The target is DNA topoisomerase (ATP-hydrolyzing) from an unclassified Streptomyces, possibly a single domain of it.

Target sequence: MSLTDKRPERPVRYHHTDGLRAYVAHLNPYPPSLVHSPAIAFESENEDQTIFAQVAMQWNTWPPGELRSFANSTRTHEGGAHEQGFRTALTDLVNDYARRQRHLSADDEDITAEAAHEGLTAVVSVKLARPVFEGSTRTRLSNPEADAYVQKVVRQHLTDWLDHHPHDAAAIIRHILNSSTGRGME

Starting nanobody, numbered sequentially along the chain: QVQLVESGGGLVQTGGSLRLSCAASGRSFSKFNMGWFRQAPGKEREFVSSIGWGARFTFYANSVKGRFTISRDNAKNTVYLQMNSLKAEDTAVYYCAASPEVGPFMDEPHAYDYWGQGTQVTVSS

Backbone model:
Amino acid sequence: MSLTDKRPERPVRYHHTDGLRAYVAHLNPYPPSLVHSPAIAFESENEDQTIFAQVAMQWNTWPPGELRSFANSTRTHEGGAHEQGFRTALTDLVNDYARRQRHLSADDEDITAEAAHEGLTAVVSVKLARPVFEGSTRTRLSNPEADAYVQKVVRQHLTDWLDHHPHDAAAIIRHILNSSTGRGME
Amino acid sequence: QVQLVESGGGLVQTGGSLRLSCAASGRSFSKFNMGWFRQAPGKEREFVSSIGWGARFTFYANSVKGRFTISRDNAKNTVYLQMNSLKAEDTAVYYCAASPEVGPFMDEPHAYDYWGQGTQVTVSS
Repeated sequence: MSLTDKRPERPVRYHHTDGLRAYVAHLNPYPPSLVHSPAIAFESENEDQTIFAQVAMQWNTWPPGELRSFANSTRTHEGGAHEQGFRTALTDLVNDYARRQRHLSADDEDITAEAAHEGLTAVVSVKLARPVFEGSTRTRLSNPEADAYVQKVVRQHLTDWLDHHPHDAAAIIRHILNSSTGRGME
Repeated sequence: QVQLVESGGGLVQTGGSLRLSCAASGRSFSKFNMGWFRQAPGKEREFVSSIGWGARFTFYANSVKGRFTISRDNAKNTVYLQMNSLKAEDTAVYYCAASPEVGPFMDEPHAYDYWGQGTQVTVSS
């Protein structure tokens, strides 16, 4: 039974990528507005087994999206390193993909972080042995390794996903490029 | 505050069935993620099943898949666990749990804020 495999420094955990997808669907219960389906989800653990990251995300045209984050299964209401890592990697990847696929020309400006996150419902979860919290309510994760590892996981898995789902990826990029304050005249 | 009261436990023979109920009191029951956990003597509390807001998403531990069914009736503020094909290994105290927000970690005990007192299920051969 893997639940009691005698690793004293690490409790057995259940891998629930389906749970993250279900949670994103709960946060975004308006199917006609979805840019793609199903939600993107992936997870990875580092080689030393000191940090485990899970990510799920889905773009929609309405309503405005939100990013929620967790550390050791507890909501990090003030965000922190794992959220920052996600935001950085996502913005870089969206720009890289849009240029590789010629959705942006040399004369176009980079996609901003704000545009990349427009209509994005996302969940970022890390599990780590020694979480450090700060902020006014002690709900902001400060571990710098969470920033670095979330970036690594997002860059690897989201790049692979976009490359293997060209129709959905194109829909996502078009949505992002059409986004602006006021979302056109709509 | 939410109070949870389990019922329906008892003694049953191997291969038999039981239906556990968990009555919840308090506002916003329909917004709670609900779960069932169990604890046998000398063991840690383990996940059995959970059901998300609106009953759309259900999850089961591998050891109970195909035998147990979780459901909820938001009009009655009640969660059910139908347990079929019971085995000796299912003997435990069964606990109902609730989280005031729907979250992605419905299989983890510390994700739940409210717990019932438990109901004993004993499966004899």

All structures and binding changes described here are computed predictions, not laboratory measurements.

## Variant 1: positions 53, 105 and 107

Problem: What does Trp53→Ile/Phe105→Glu/Asp107→Ser, spanning CDR2 and CDR3, do to the starting nanobody?

Solution: It is predicted to bind worse, so the starting sequence remains the working design. Originally, Trp53 rests on the target's His26, Phe105 lies against Phe70, Ser73 and Ser125, and Asp107 touches Tyr14 and hydrogen-bonds to His16. The variant cannot be placed reliably on the target. A charge replacing the Phe105 ring is a plausible cause, but the three edits cannot be separated.

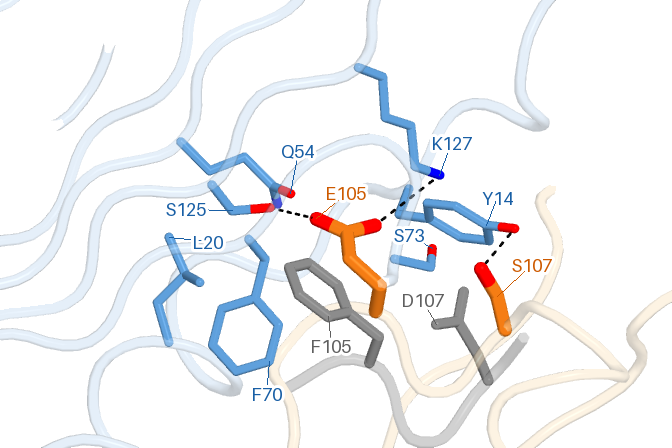
Phe105→Glu/Asp107→Ser near the target's Tyr14, Phe70, Ser73 and Lys127, with old side chains gray, new ones orange and target residues blue. Each close-up shows one of several predicted models, with close polar atoms joined by dashes; a bond that most other predictions lack is treated as absent in the text.

## Variant 2: position 52

Problem: How does Gly52→Met in CDR2 affect binding?

Solution: This edit is expected to enhance affinity, and it enters the working design. Gly52 has no lasting contact with the target, whereas methionine reaches Ala22 on a target helix as the binder shifts position. A flexible, nonpolar side chain probably suits alanine's methyl group, covering surface that glycine cannot reach.

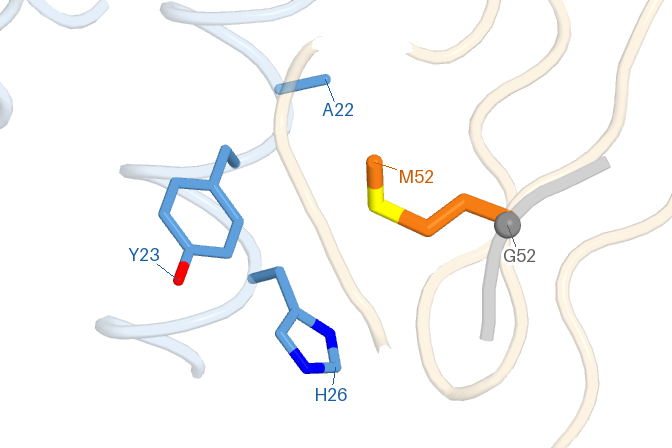
Gly52→Met beside the target's Ala22, Tyr23 and His26.

## Variant 3: position 52

Problem: What follows from Met52→Ser?

Solution: The predicted effect is negative, and Met52 stays. Serine loses the contact with the target's Ala22. The binder also shifts, with its Asp107 gaining His16 while its Trp53 leaves His26. A short, polar side chain seems unable to span the gap that methionine fills.

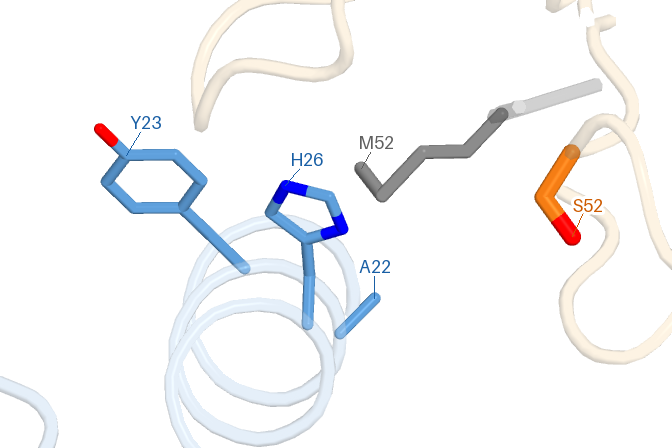
Met52→Ser with the target's Ala22, Tyr23 and His26.

## Variant 4: positions 54, 102 and 107

Problem: How does the working design respond to Gly54→Phe/Val102→Glu/Asp107→Pro, in CDR2 and CDR3?

Solution: The combination is predicted to impair binding severely and is dropped. Beforehand, Gly54 is clear of the target, Val102 sits against Tyr23 and His26, and Asp107 hydrogen-bonds to the backbone of His15. No dependable binding arrangement emerges afterward. Glutamate brings charge to an aromatic patch, proline cannot make aspartate's side-chain hydrogen bond, and phenylalanine adds bulk; any of these could contribute.

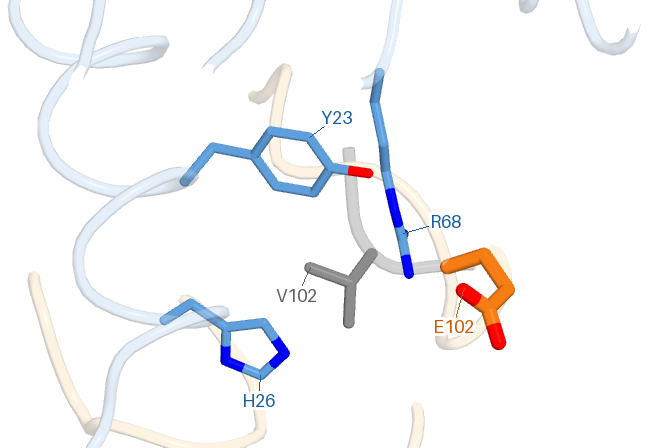
Val102→Glu near the target's Tyr23, His26 and Arg68, with the variant laid onto the earlier design's pose.

## Variant 5: position 109

Problem: What is the effect of Pro109→Leu in CDR3?

Solution: Predicted binding is essentially unchanged, and Pro109 is kept. Proline touches the target's Tyr14, in a loop. Leucine does not, and the binder's neighboring Glu108 lets go of Tyr14 too. These contacts apparently contribute little in this design.

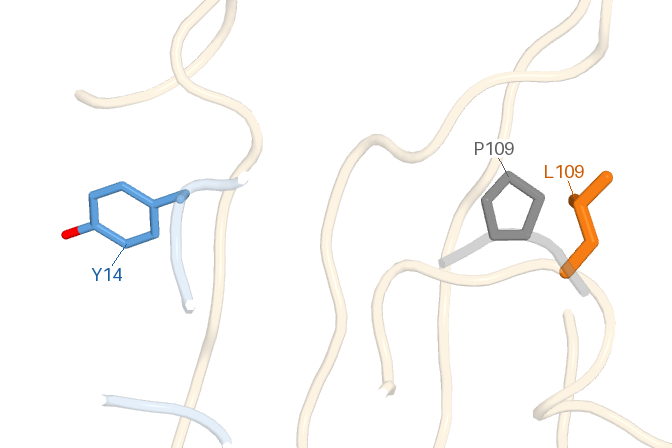
Pro109→Leu and the target's Tyr14.

## Variant 6: position 52

Problem: How does Met52→Asn compare with the working design?

Solution: It is expected to reduce affinity, so methionine remains. Asparagine only grazes the target's Ala22, and its polar amide is a poor partner for a methyl group. Glycine, serine and asparagine all trail methionine, suggesting that this position benefits from length and nonpolar surface.

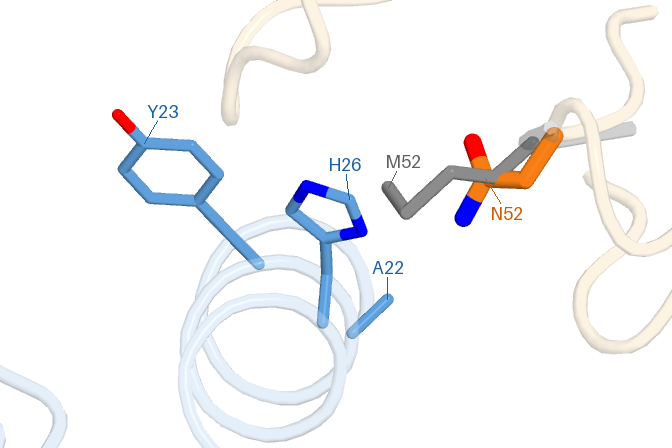
Met52→Asn next to the target's Ala22, Tyr23 and His26.

## Variant 7: position 53

Problem: What happens with Trp53→Gly in CDR2?

Solution: The variant is predicted to bind far better and becomes the working design. Tryptophan lies against the target's His26, which glycine hardly reaches, and the binder's His110 also loses its packing against Ser73. Lost contacts do not explain the gain. Perhaps the large ring hinders the fit against the helix, or glycine lets CDR2 adopt a more suitable backbone shape.

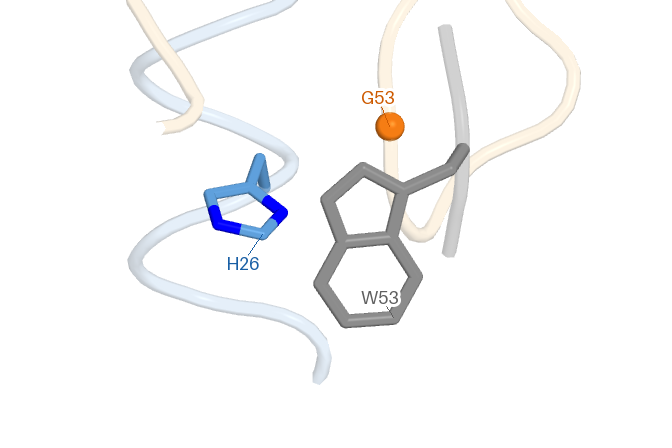
Trp53→Gly beside the target's His26.

## Variant 8: positions 28, 57 and 106

Problem: What does Ser28→Thr/Phe57→Tyr/Met106→Tyr, with one edit in each CDR, do to binding?

Solution: Affinity is expected to stay about level, and none of the edits is carried forward. Position 28 is out of contact either way, and Tyr57 covers the target's Ala22 and Ala25 as phenylalanine does. Where Met106 only brushes Gly19, tyrosine lies against Gly19 and His15 and hydrogen-bonds to the His15 backbone. The binder's Pro109, meanwhile, leaves Tyr14. The added contacts bring no net predicted gain.

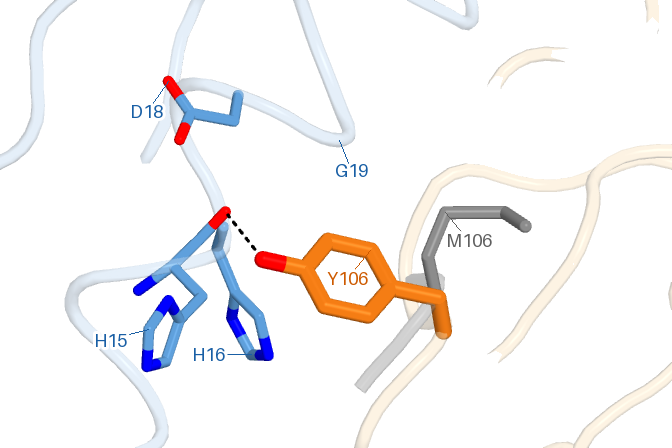
Met106→Tyr among the target's His15, His16, Asp18 and Gly19.

## Variant 9: positions 59, 102 and 104

Problem: How does Phe59→Asn/Val102→Trp/Pro104→Met, across CDR2 and CDR3, fare?

Solution: Its predicted effect is negative, leaving the working design as it is. The binder docks differently. Phe59 covers the target's Asp18, Gly19 and Ala22, but Asn59 hydrogen-bonds to Thr74 instead. Position 102 moves from Tyr23 and His26 to His16, Gly19 and Leu20, while Met104 retains proline's partners, Leu20, Tyr23 and Phe70. Losing the ring at 59 or enlarging the CDR3 side chains may disturb the fit along the helix.

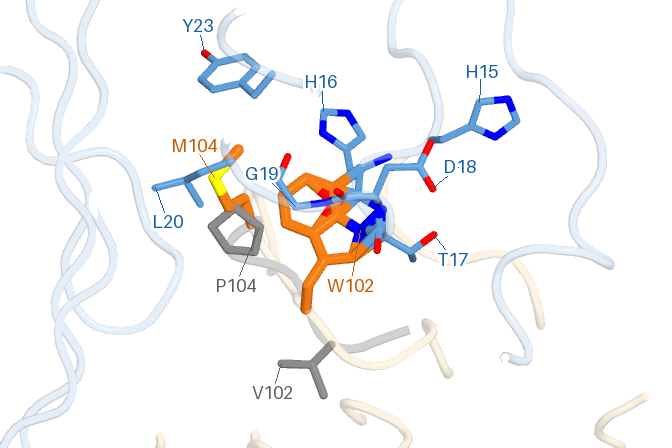
Val102→Trp/Pro104→Met near the target's His16, Gly19, Leu20 and Tyr23, with the old binder laid onto the new pose.

## Variant 10: positions 59, 104 and 105

Problem: What comes of Phe59→Trp/Pro104→Glu/Phe105→Met in the same two loops?

Solution: A large loss of affinity is expected, and the edits are discarded. The variant finds no trustworthy placement. In the working design, Phe59 covers the helix around the target's Gly19, Pro104 nestles against Leu20, Tyr23 and Phe70, and Phe105 also meets Phe70. Glutamate at 104 would face a largely nonpolar patch, which is probably costly, although both ring replacements could matter too.

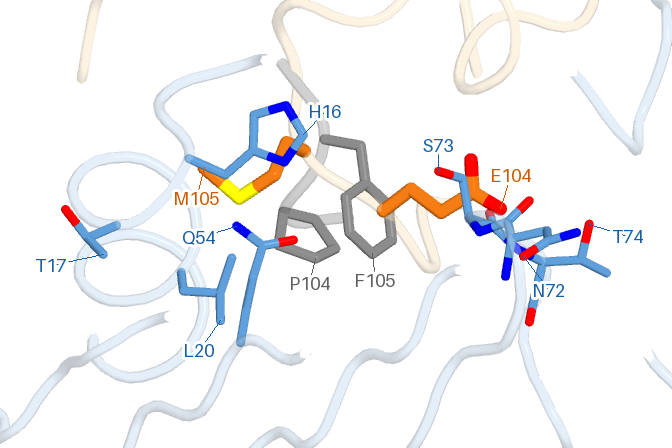
Pro104→Glu/Phe105→Met near the target's Leu20, Gln54, Asn72 and Ser73, with the variant laid onto the earlier design's pose.

## Variant 11: position 54

Problem: Does Gly54→Ser in CDR2 alter binding?

Solution: It is predicted to impair binding, so Gly54 stays. Neither residue holds a contact with the target, leaving the result unexplained by contacts. The loop may need a backbone conformation that glycine adopts easily, which would also fit the outcome of the variant containing Phe54.

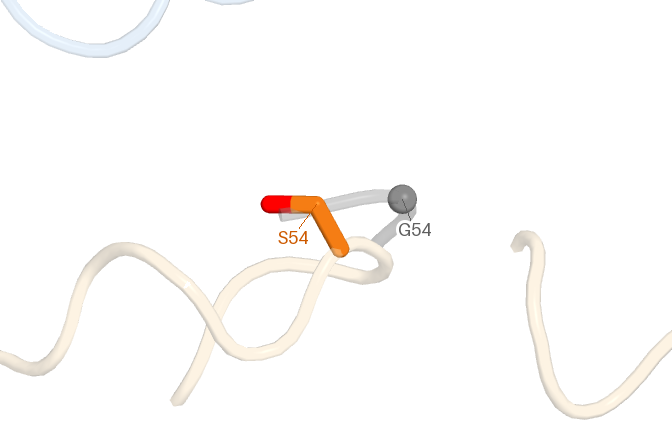
Gly54→Ser, with no target residue close enough to be drawn.

## Variant 12: positions 53, 57 and 110

Problem: What is the result of Gly53→Asp/Phe57→Val/His110→Asn, in CDR2 and CDR3?

Solution: This variant is predicted to bind much worse and is set aside. Asp53 lacks glycine's faint contact with the target's His26, and Val57 gives up Ala22 and Ala25. Asn110 trades a hydrogen bond to Ser73 for glancing contacts with Asn72, Ser73 and Thr74. As the binder shifts, its Met52 loses Ala22 and Tyr23, and its Phe59 loses Asp18. CDR2 seems to loosen its hold on the helix, though no single edit can be blamed.

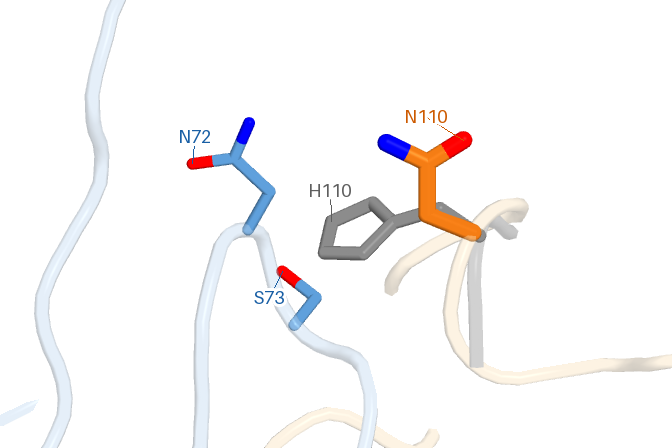
His110→Asn by the target's Asn72 and Ser73, with the old binder laid onto the new pose.

## Variant 13: position 106

Problem: What does Met106→Tyr do on its own?

Solution: The predicted effect is neutral, and Met106 remains. Methionine just skims the target's Gly19, while tyrosine meets His16, Asp18 and Gly19 and hydrogen-bonds to Asp18. That bond may merely replace bonds to water. As in variant 8, more contacts here do not mean stronger predicted binding.

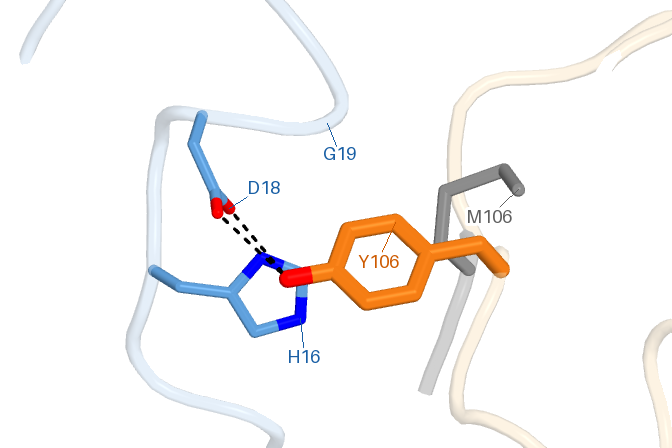
Met106→Tyr with the target's His16, Asp18 and Gly19.

## Variant 14: position 103

Problem: How does Gly103→Ser in CDR3 affect the design?

Solution: It is predicted to bind about equally well, and Gly103 is retained. Both residues make only marginal contact with the target's Tyr23. Unlike position 54, this one appears to accommodate a small side chain, without profiting from it.

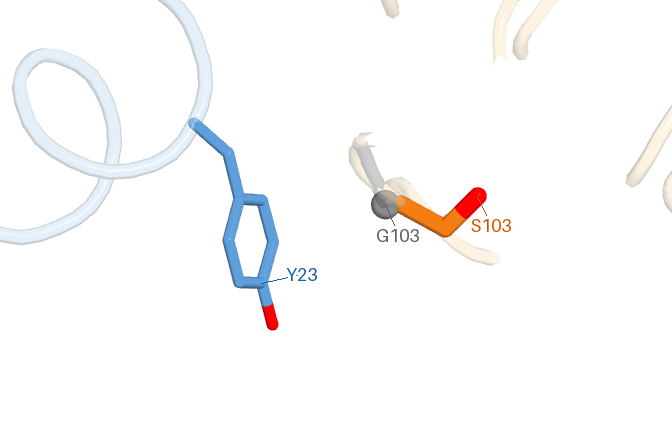
Gly103→Ser beside the target's Tyr23.

## Variant 15: positions 28, 29 and 55

Problem: What follows from Ser28→Thr/Phe29→Ile/Ala55→Leu, in CDR1 and CDR2?

Solution: The set is predicted to improve binding, and all three edits join the working design. None of these positions keeps a contact with the target before or after, but the binder's Met52 now reaches His26. The edits may act indirectly by adjusting how the loops sit. Which one is responsible is unknown.

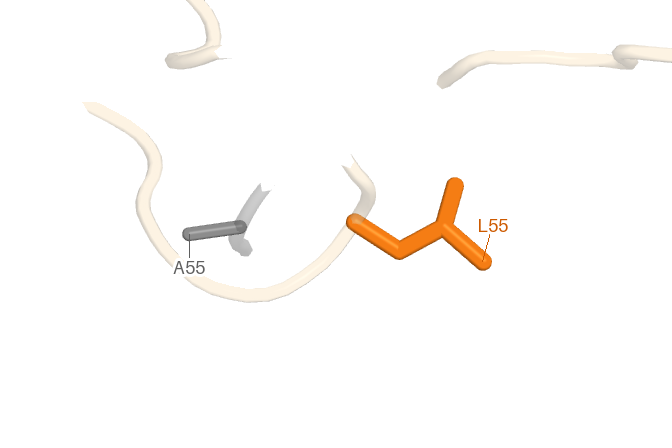
Ala55→Leu, with no target residue near enough to be drawn.

## Variant 16: positions 59, 109 and 110

Problem: How does binding respond to Phe59→Tyr/Pro109→Trp/His110→Asp, in CDR2 and CDR3?

Solution: The edits are expected to reduce affinity sharply and are not kept. The binder shifts, and position 59 exchanges the target's Asp18, Gly19 and Ala22 for His16. Trp109 reaches Lys6 and Arg7, where proline has no partner, and position 110 stays out of contact. The binder's Glu101 gains a salt bridge to Arg75 and its Phe57 gains Gly19, but Phe57 loses Ala25 and Met52 loses His26. The new contacts apparently cannot compensate for displacing CDR2 along the helix.

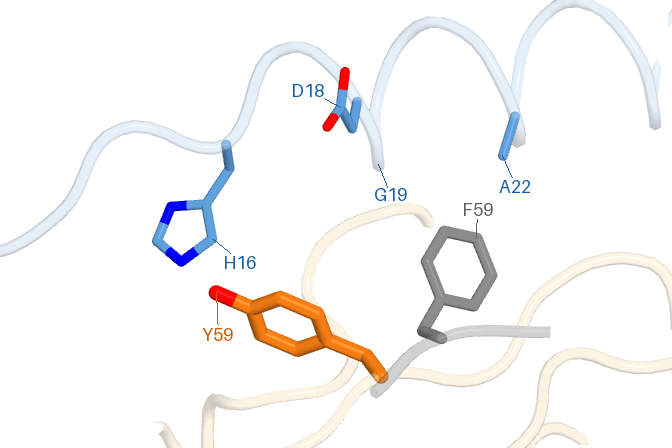
Phe59→Tyr near the target's His16, Asp18, Gly19 and Ala22.

## What the predictions favor

The best design overall is variant 15, which carries Ser28→Thr/Phe29→Ile/Gly52→Met/Trp53→Gly/Ala55→Leu. It is predicted to bind far better than the starting nanobody, with a confidently modelled interface.

Final sequence: QVQLVESGGGLVQTGGSLRLSCAASGRTISKFNMGWFRQAPGKEREFVSSIMGGLRFTFYANSVKGRFTISRDNAKNTVYLQMNSLKAEDTAVYYCAASPEVGPFMDEPHAYDYWGQGTQVTVSS

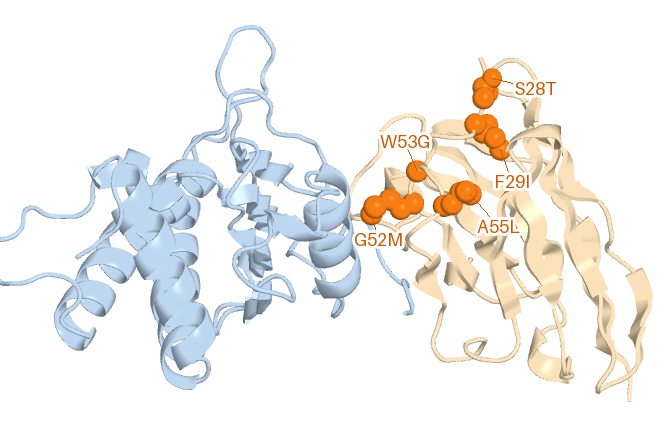
The whole final complex, with the target pale blue, the binder pale orange and side chains that differ from the start as orange spheres.

The predictions favor nonpolar coverage of the target's helix from Asp18 to His26. In CDR2, that means a long side chain, Met52, against Ala22, Tyr23 and His26, with the rings of Phe57 over Ala22 and Ala25 and Phe59 over Asp18, Gly19 and Ala22. Glycine is preferred at 53 and 54, perhaps for backbone freedom.

In CDR3, compact Val102 meets Tyr23 and His26, Pro104 meets Leu20, Tyr23 and Phe70, and aromatic Phe105 covers Phe70, Ser73 and Ser125. Acidic Glu108 touches Tyr14, hydrogen-bonds to Ser73 and forms a salt bridge with Lys127, though it is never itself edited.

The predictions argue against short polar residues at 52, tryptophan at 53 and serine at 54. They also disfavor replacing Phe59 or putting glutamate at 102, 104 or 105, although that evidence comes only from combined edits. Serine at 103, tyrosine at 106 and leucine at 109 offer no expected advantage.